# Tuning a nanobody against a Streptomyces glyoxalase

The target is a glyoxalase from Streptomyces lydicus, or possibly one domain of it.

Target sequence: MTVLKTYARLWTEDLDRALPLLQQLTGAQLDLRLAFQDVELAALGNFLVIAGPAEERAKYAHASATVVVEDLDDLQTTLKAADATVTTPATAGPTGRFLYARHVDGAEIEYVEWAPELRRRLLGR

The site spans a strand carrying R33, L34, A35 and F36, with E40 also on a strand. Around them lie D14, L15 and D16, loop residues D31, L32, G93 and P94, and helical residues L118, R121 and L122.

Starting nanobody: EVQLVESGGGLVQTGDSLRLSCAASGSTFDFYYSAWFRQAPGKQRELVARVRTNGKADYADFAKVRFTISRDTAKQTVYLQMSSLRPEDTAVYYCAVHLLIDDYWGQGTQVTVSS

Backbone model:
């Protein structure tokens, strides 16, 4: 199957305020932390925390999840066959490549293909 | 690969000022944070100051008044301005940055403060 990991998105003003509860609830170690455009991102357990000023993090509120897949091109083919709309084309980012797609039911999701080395370190495969 | 080169260390007198520089290369993306640590002989490495890409800076208590961390994003360089130096500030100072899942460290620069 092509889905490797799913993150529920959370939005906050400050990562330092949000992360302690999530660490307690999940018992997980932080997968990654990064700065991207005008927000900071942290992945922990099955949560992706998007932090920044309200106006900046609102730009990410249209998508409910971030889904890591094995092959973004394969995913795009499947999405097109299911009449989903690619709303942001495949774009290079710090973890690999990402795109956004809106499904026919209206759900919008970020799909990510991690660089092979990052995938191996985080997932062991 | 991220590489860090510290500079600006040396031998100074009590009361002097010194600016440490750390030049980063090997990344096209901003670091989540950039930081200075120090390690005196026989002691554990300790945070001196840290600055996040959002501008938030954190300082150790001993550094809060006398030291200032800053970034030049265009040069990918982080600085530590140290003033009113004391003999107890003698240590190897290390630059560190965080990118994604990793911390990267420089080789360190020696600061020696004589009486």
């Amino acid at each position: 199957m092509t889905v490797l990991k799913t993150y529920a998105r959370l939005w906050t003003e400050d990562l330092d305020r949000a992360l302690p509860l999530l660490q307690q609830l999940t018992g997980a170690q932080l997968d990654l932390r990064l700065a991207f455009q005008d927000v900071e991102l942290a992945a922990l357990g099955n949560f992706l925390v998007i932090a920044g000023p309200a106006e900046e993090r609102a730009k990410y509120a249209h998508a409910s999840a971030t889904v890591v897949v094995e092959d973004l091109d394969d995913l795009q083919t499947t999405l097109k066959a299911a009449d989903a709309t690619v709303t942001t084309p495949a774009t290079a980012g710090p973890t690999g490549r990402f795109l956004y797609a809106r499904h026919v039911d209206g759900a919008e999701i970020e799909y990510v293909e991690w660089a092979p080395e990052l995938r191996r370190r985080l997932l062991g495969r | 690969e991220v590489q860090l080169v510290e500079s600006g260390g040396g031998l100074v007198q009590t009361g002097d000022s010194l600016r440490l520089s750390c030049a980063a290369s090997g990344s096209t993306f901003d670091f989540y944070y950039s930081a200075w640590f120090r390690q005196a002989p026989g002691k554990q490495r300790e945070l001196v100051a840290r600055v996040r890409t959002n501008g938030k800076a954190d300082y150790a208590d001993f550094a809060k008044v006398r030291f200032t961390i800053s970034r030049d994003t265009a040069k990918q360089t982080v600085y530590l301005q140290m003033s009113s130096l004391r003999p107890e500030d003698t240590a190897v100072y290390y630059c560190a940055v965080h990118l994604l899942i990793d911390d990267y460290w420089g080789q360190g620069t020696q600061v020696t403060v004589s009486s």

Residues are numbered sequentially along each chain, not by an antibody scheme. All structures and binding outcomes here come from a prediction model, and none has been measured. Each trial alters the best design so far, called the parent.

## Trial 1: F29Y

Binder F29, in CDR1, rests against target G93 and P94. With F29Y the modelled interface improves, and the variant becomes the parent. Tyrosine keeps those contacts, reaches target F36 and hydrogen-bonds to the G93 backbone, while binder N54 gains a hydrogen bond to target E40. The hydroxyl probably helps anchor the ring.

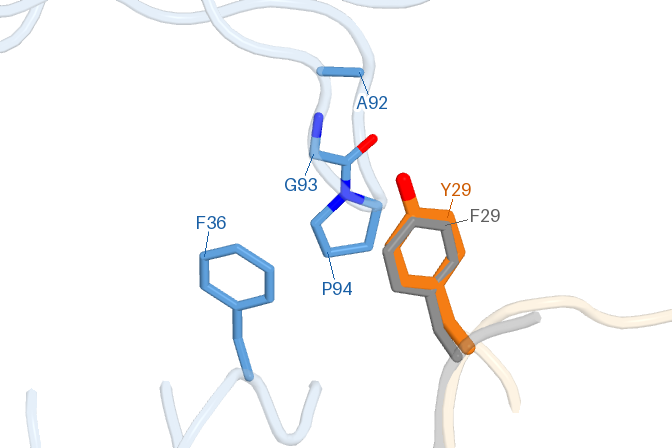
F29Y beside target F36, G93 and P94, with the old side chain gray, the new one orange and the target blue. These views use one predicted model apiece and draw its polar contacts as dashes; the discussion ignores those that don't recur across predictions.

## Trial 2: Y33S and L100T

Binder Y33 only grazes target R33. Binder L100, in CDR3, forms a backbone-to-backbone hydrogen bond with R33 and lies against target L34 and P94. Together, Y33S and L100T are expected to hurt badly. The nanobody can no longer be placed reliably. Lost hydrophobic bulk may be responsible, at either position.

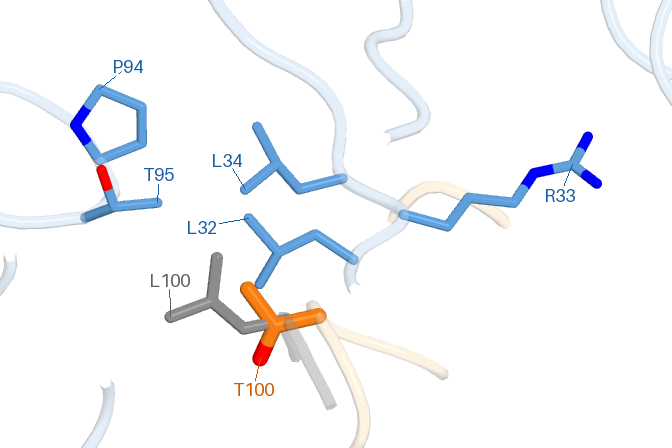
L100T near target R33, L34 and P94.

## Trial 3: R52K and N54D

In CDR2, binder R52 forms salt bridges with target D16 and E40, and binder N54 hydrogen-bonds to E40. The variant with R52K and N54D is a far poorer predicted binder. Its position on the target is uncertain. Aspartate could repel E40, but the two changes are not separated here.

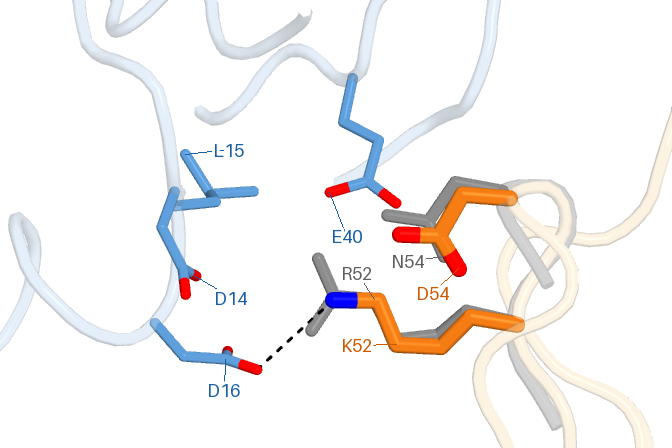
R52K and N54D near target D14, D16 and E40.

## Trial 4: R52G

R52G removes the binder side chain that bridges target D16 and E40. The modelled interface deteriorates. Glycine makes no lasting contact, and binder N54 lets go of E40, although binder Y32 gains a hydrogen bond to target R33. Losing the charge pairing is the likely cost.

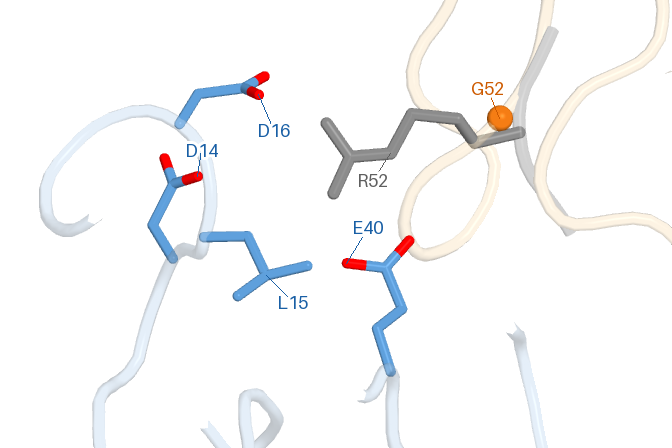
R52G near target D14, D16 and E40.

## Trial 5: R52K

R52K alone puts a different positive group in place of the arginine that pairs with target D16 and E40. This is expected to hurt greatly. No dependable binding mode emerges, so charge alone seems insufficient: arginine's broad guanidinium may be needed to span the carboxylates. The contacts do not explain why lysine fares worse than glycine.

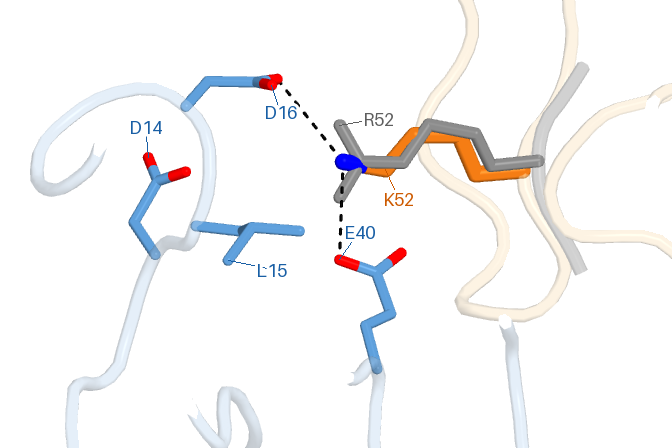
R52K near target D14, D16 and E40.

## Trial 6: R52A and I101T

Binder R52 pairs with target D16 and E40, while binder I101, in CDR3, nestles among target L32, L118, R121 and L122. With R52A and I101T, the modelled interface deteriorates sharply. The model cannot settle on a placement. Either the missing charge or a polar group among the leucines could contribute.

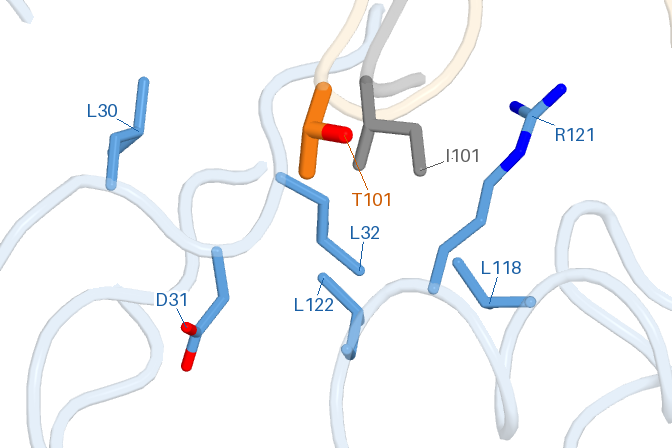
I101T among target L32, L118, R121 and L122.

## Trial 7: Y32D and R52F

Binder Y32, in CDR1, covers target L15, R33, L34 and E40, and binder R52 bridges D16 and E40. Combining Y32D with R52F gives a much poorer predicted binder. No credible complex results, plausibly because an acid arrives near E40 just as its positive partner leaves.

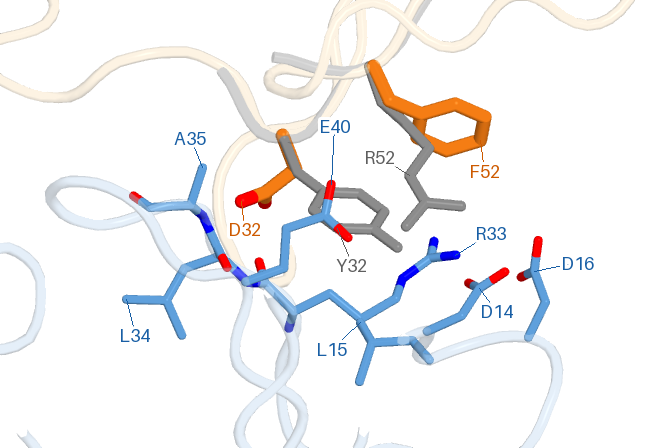
Y32D and R52F, laid onto the parent's pose, near target L15, D16, L34 and E40.

## Trial 8: Y32M

Y32M puts a flexible chain in place of the binder ring lying across target L15, R33, L34 and E40. The change is expected to hurt. Methionine no longer reaches L15. Binder K56 loses its salt bridge to target D16, binder L100 leaves target P94, and binder R52 sits near the like-charged target R33. A ring may hold this region in register.

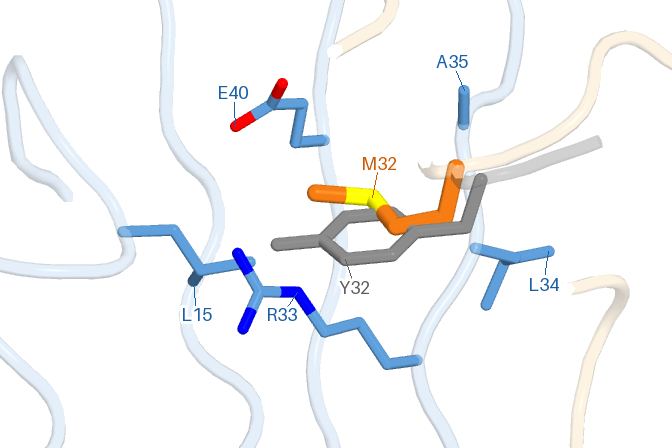
Y32M beside target L15, R33, L34 and E40.

## Trial 9: Y29T and Y32S

Binder Y29 contacts target F36, G93 and P94, and binder Y32 covers L15, R33, L34 and E40. Under Y29T and Y32S, the modelled interface deteriorates. Threonine merely brushes P94, and serine retains only R33 and L34. The salt bridge from binder K56 to target D16 goes, and like charges approach each other. Small side chains probably leave these surfaces underfilled.

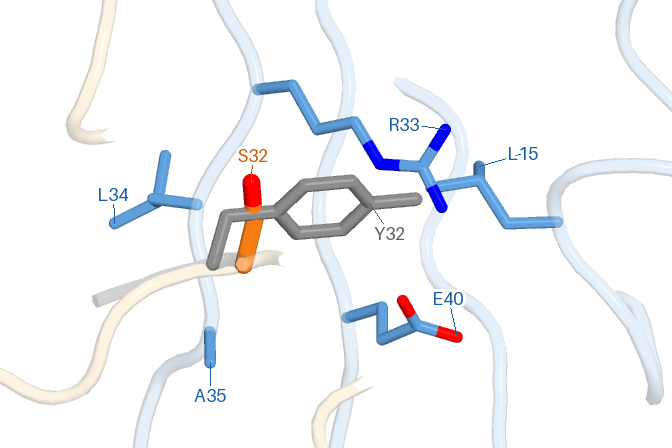
Y32S beside target L15, R33, L34 and E40.

## Trial 10: Y32F and T53V

Binder Y32 lies over target L15, R33, L34 and E40, and binder T53, in CDR2, touches A35. Y32F with T53V yields a far better predicted binder, and both changes are carried forward. Phenylalanine keeps the ring's contacts, and valine touches E40 as well as A35. Binder N54 loses its hydrogen bond to E40, and binder K56 its salt bridge to target D14. Each change removes a hydroxyl while preserving shape, which may make burial easier, but neither can be credited alone.

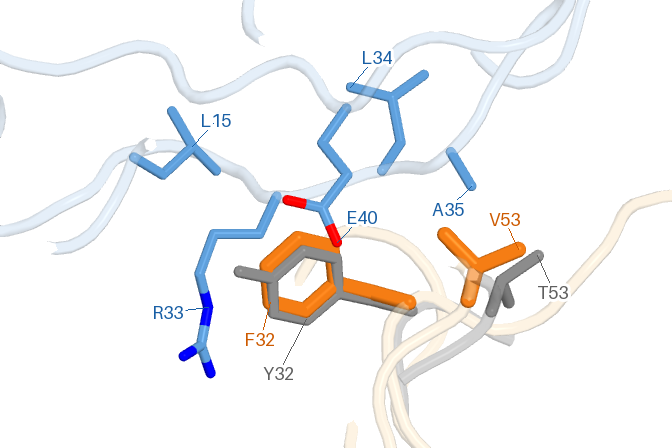
Y32F and T53V against target L15, L34, A35 and E40.

## Trial 11: V53I and I101N

Binder V53 meets target A35 and E40, and binder I101 meets L32, L118 and R121. V53I with I101N is expected to hurt severely. The docking becomes unreliable. Isoleucine might crowd A35, or asparagine might suit the leucines poorly.

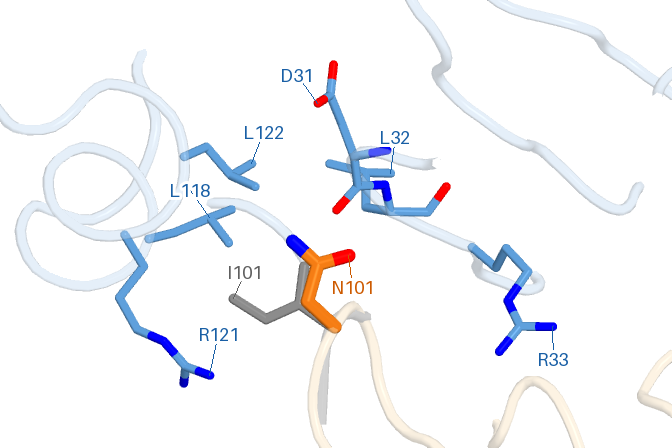
I101N, laid onto the parent's pose, among target L32, L118 and R121.

## Trial 12: N54R and H98Q

Binder N54 touches target E40, and binder H98, in CDR3, leans on target R33. With N54R and H98Q, the design is a poorer predicted binder. Arginine contacts target D38 and P53 instead, hydrogen-bonding to the D38 backbone, while glutamine scarcely reaches R33. The new contacts apparently fail to repay the old.

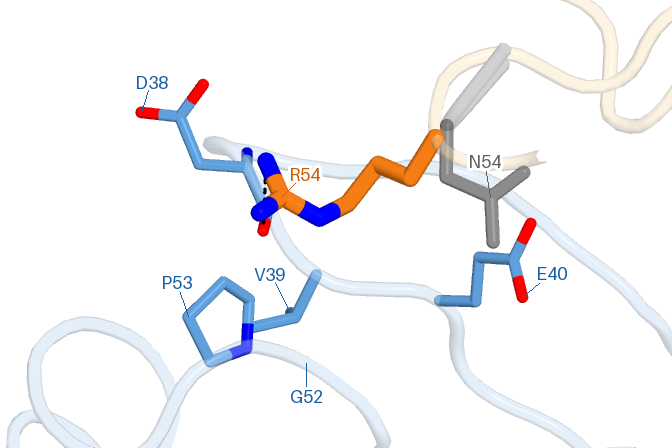
N54R near target D38, E40 and P53.

## Trial 13: L100F

L100F enlarges the binder residue that bonds to the target R33 backbone and rests on L34 and P94. The modelled interface deteriorates markedly. Phenylalanine keeps these contacts, so they explain little. Binder V53 and N54 lose their packing against target E40, though N54 regains its hydrogen bond. The ring may be too bulky here.

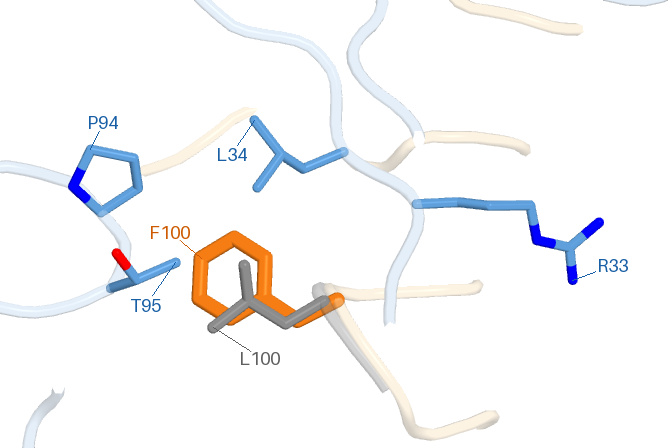
L100F beside target R33, L34 and P94.

## Trial 14: F31G

F31G strips the ring from a binder CDR1 residue that makes only glancing contact with target A35. The result is a far poorer predicted binder. Its placement is uncertain, which so slight a contact cannot explain. F31 may support the loop's shape, which glycine would loosen.

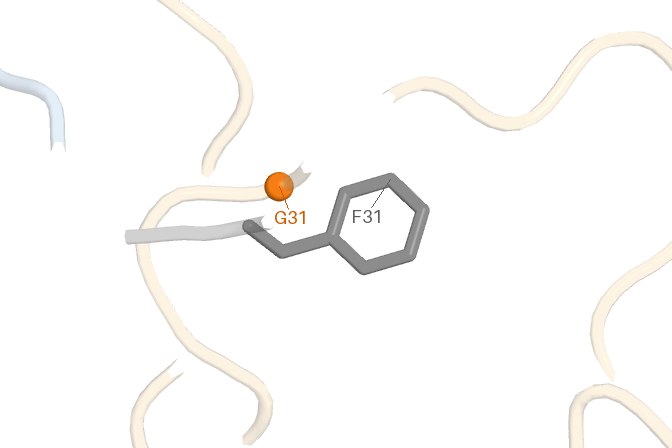
F31G, with no target residue close enough to be drawn.

## Trial 15: L99Y

Binder L99, in CDR3, has no persistent contact with the target. L99Y is expected to help, and it joins the parent. Tyrosine only skims target P94, but its neighbours gain: binder H98 hydrogen-bonds to target R33, binder L100 reaches target L32, and binder I101 reaches target D31. Meanwhile, binder Y29 loses its hydrogen bond to target G93, and binder V53 and N54 leave target E40. The benefit is probably indirect, through a reseated CDR3.

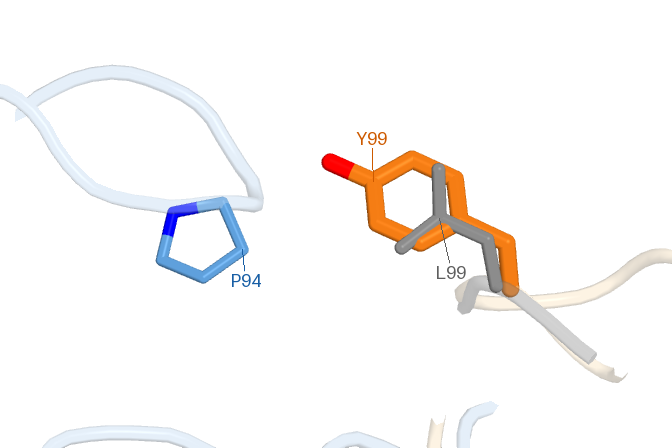
L99Y near target P94.

## Trial 16: Y29L

Y29L places an aliphatic side chain where the binder's ring meets target F36, G93 and P94. The modelled interface deteriorates. Leucine holds none of these steadily, suggesting that the patch needs a ring's reach and flat face.

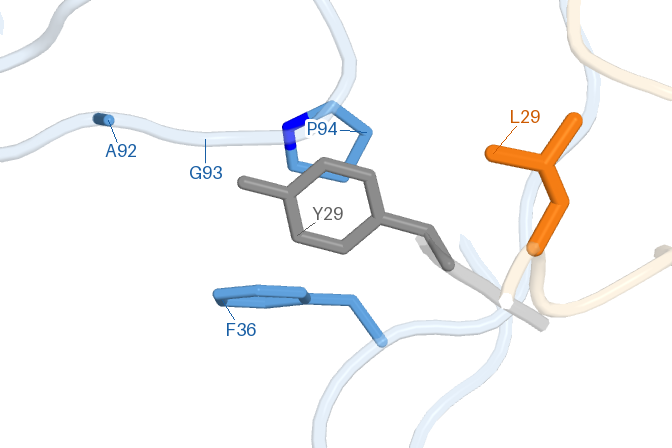
Y29L near target F36, G93 and P94.

## Trial 17: Y29F

Y29F restores the original binder residue against target F36, G93 and P94. Predicted binding is about the same, and Y29 stays. Phenylalanine makes the same contacts. Unlike in trial 1, the hydroxyl seems dispensable, perhaps because this parent already lacks the hydrogen bond to G93.

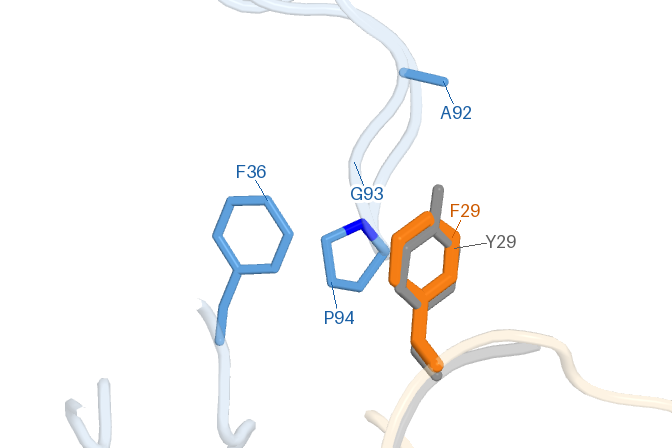
Y29F near target F36, G93 and P94.

## Trial 18: I101L

Binder I101 sits among target D31, L32, L118, R121 and L122. I101L leaves the modelled interface essentially unchanged, and isoleucine is retained. Leucine touches the same residues, so hydrophobic bulk appears to matter more than branching.

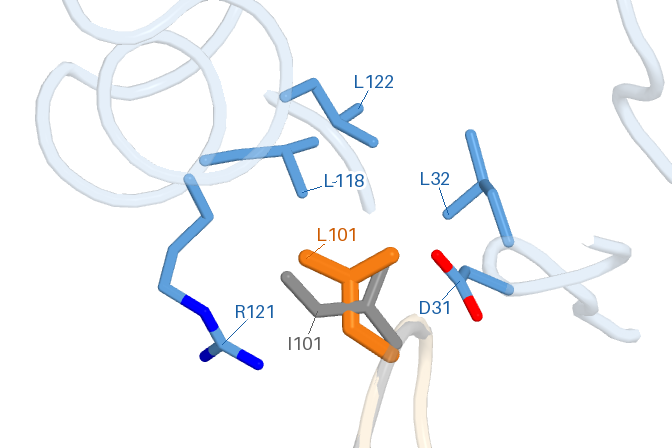
I101L among target D31, L32, L118, R121 and L122.

## Trial 19: F32Q and R52L

Binder F32 covers target L15, R33, L34 and E40, and binder R52 pairs with D16 and E40. F32Q with R52L is expected to hurt heavily. The model finds no trustworthy arrangement, probably because a polar group now faces the leucines and a nonpolar one the acids.

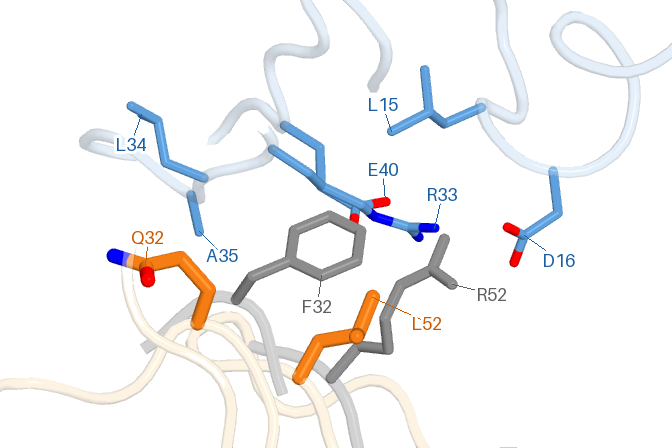
F32Q and R52L near target L15, D16, L34 and E40.

## The resulting design

The best design is that of trial 15, carrying F29Y, Y32F, T53V and L99Y. It is a far better predicted binder than the start, and its interface is modelled with confidence.

Final sequence: EVQLVESGGGLVQTGDSLRLSCAASGSTYDFFYSAWFRQAPGKQRELVARVRVNGKADYADFAKVRFTISRDTAKQTVYLQMSSLRPEDTAVYYCAVHYLIDDYWGQGTQVTVSS

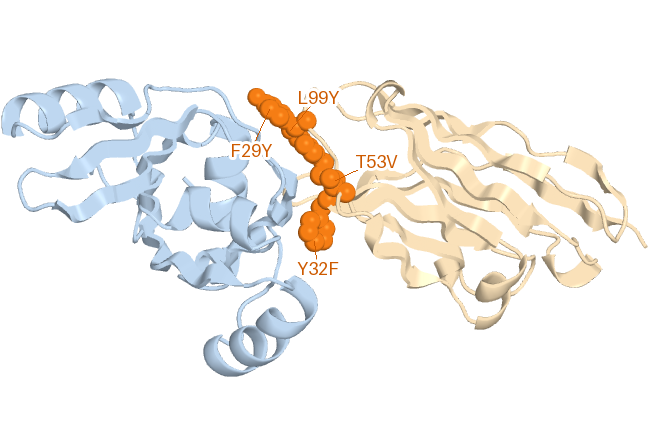
The final complex, with the target pale blue, the binder pale orange and the changed side chains as orange spheres.

## What this target wants

The predictions favor an aromatic ring at binder position 29, against target F36, G93 and P94, and another at 32, across L15 and L34. The best combination pairs binder F32 with V53, which rests on target A35. Target D16 and E40 call for arginine at binder position 52, with binder K56 also pairing with D16.

In CDR3, the predictions favor H98 and the L100 backbone bonding to target R33, tyrosine at 99, and isoleucine or leucine at 101 among the target's leucines. Binder D102 pairs with target R121 in both the first and final designs, but was never varied.

They disfavor replacing binder R52, even with lysine, giving up the rings at 29, 31 or 32, and putting phenylalanine at 100. Polar residues at 100 and 101 also look risky, although they were tried only alongside other changes.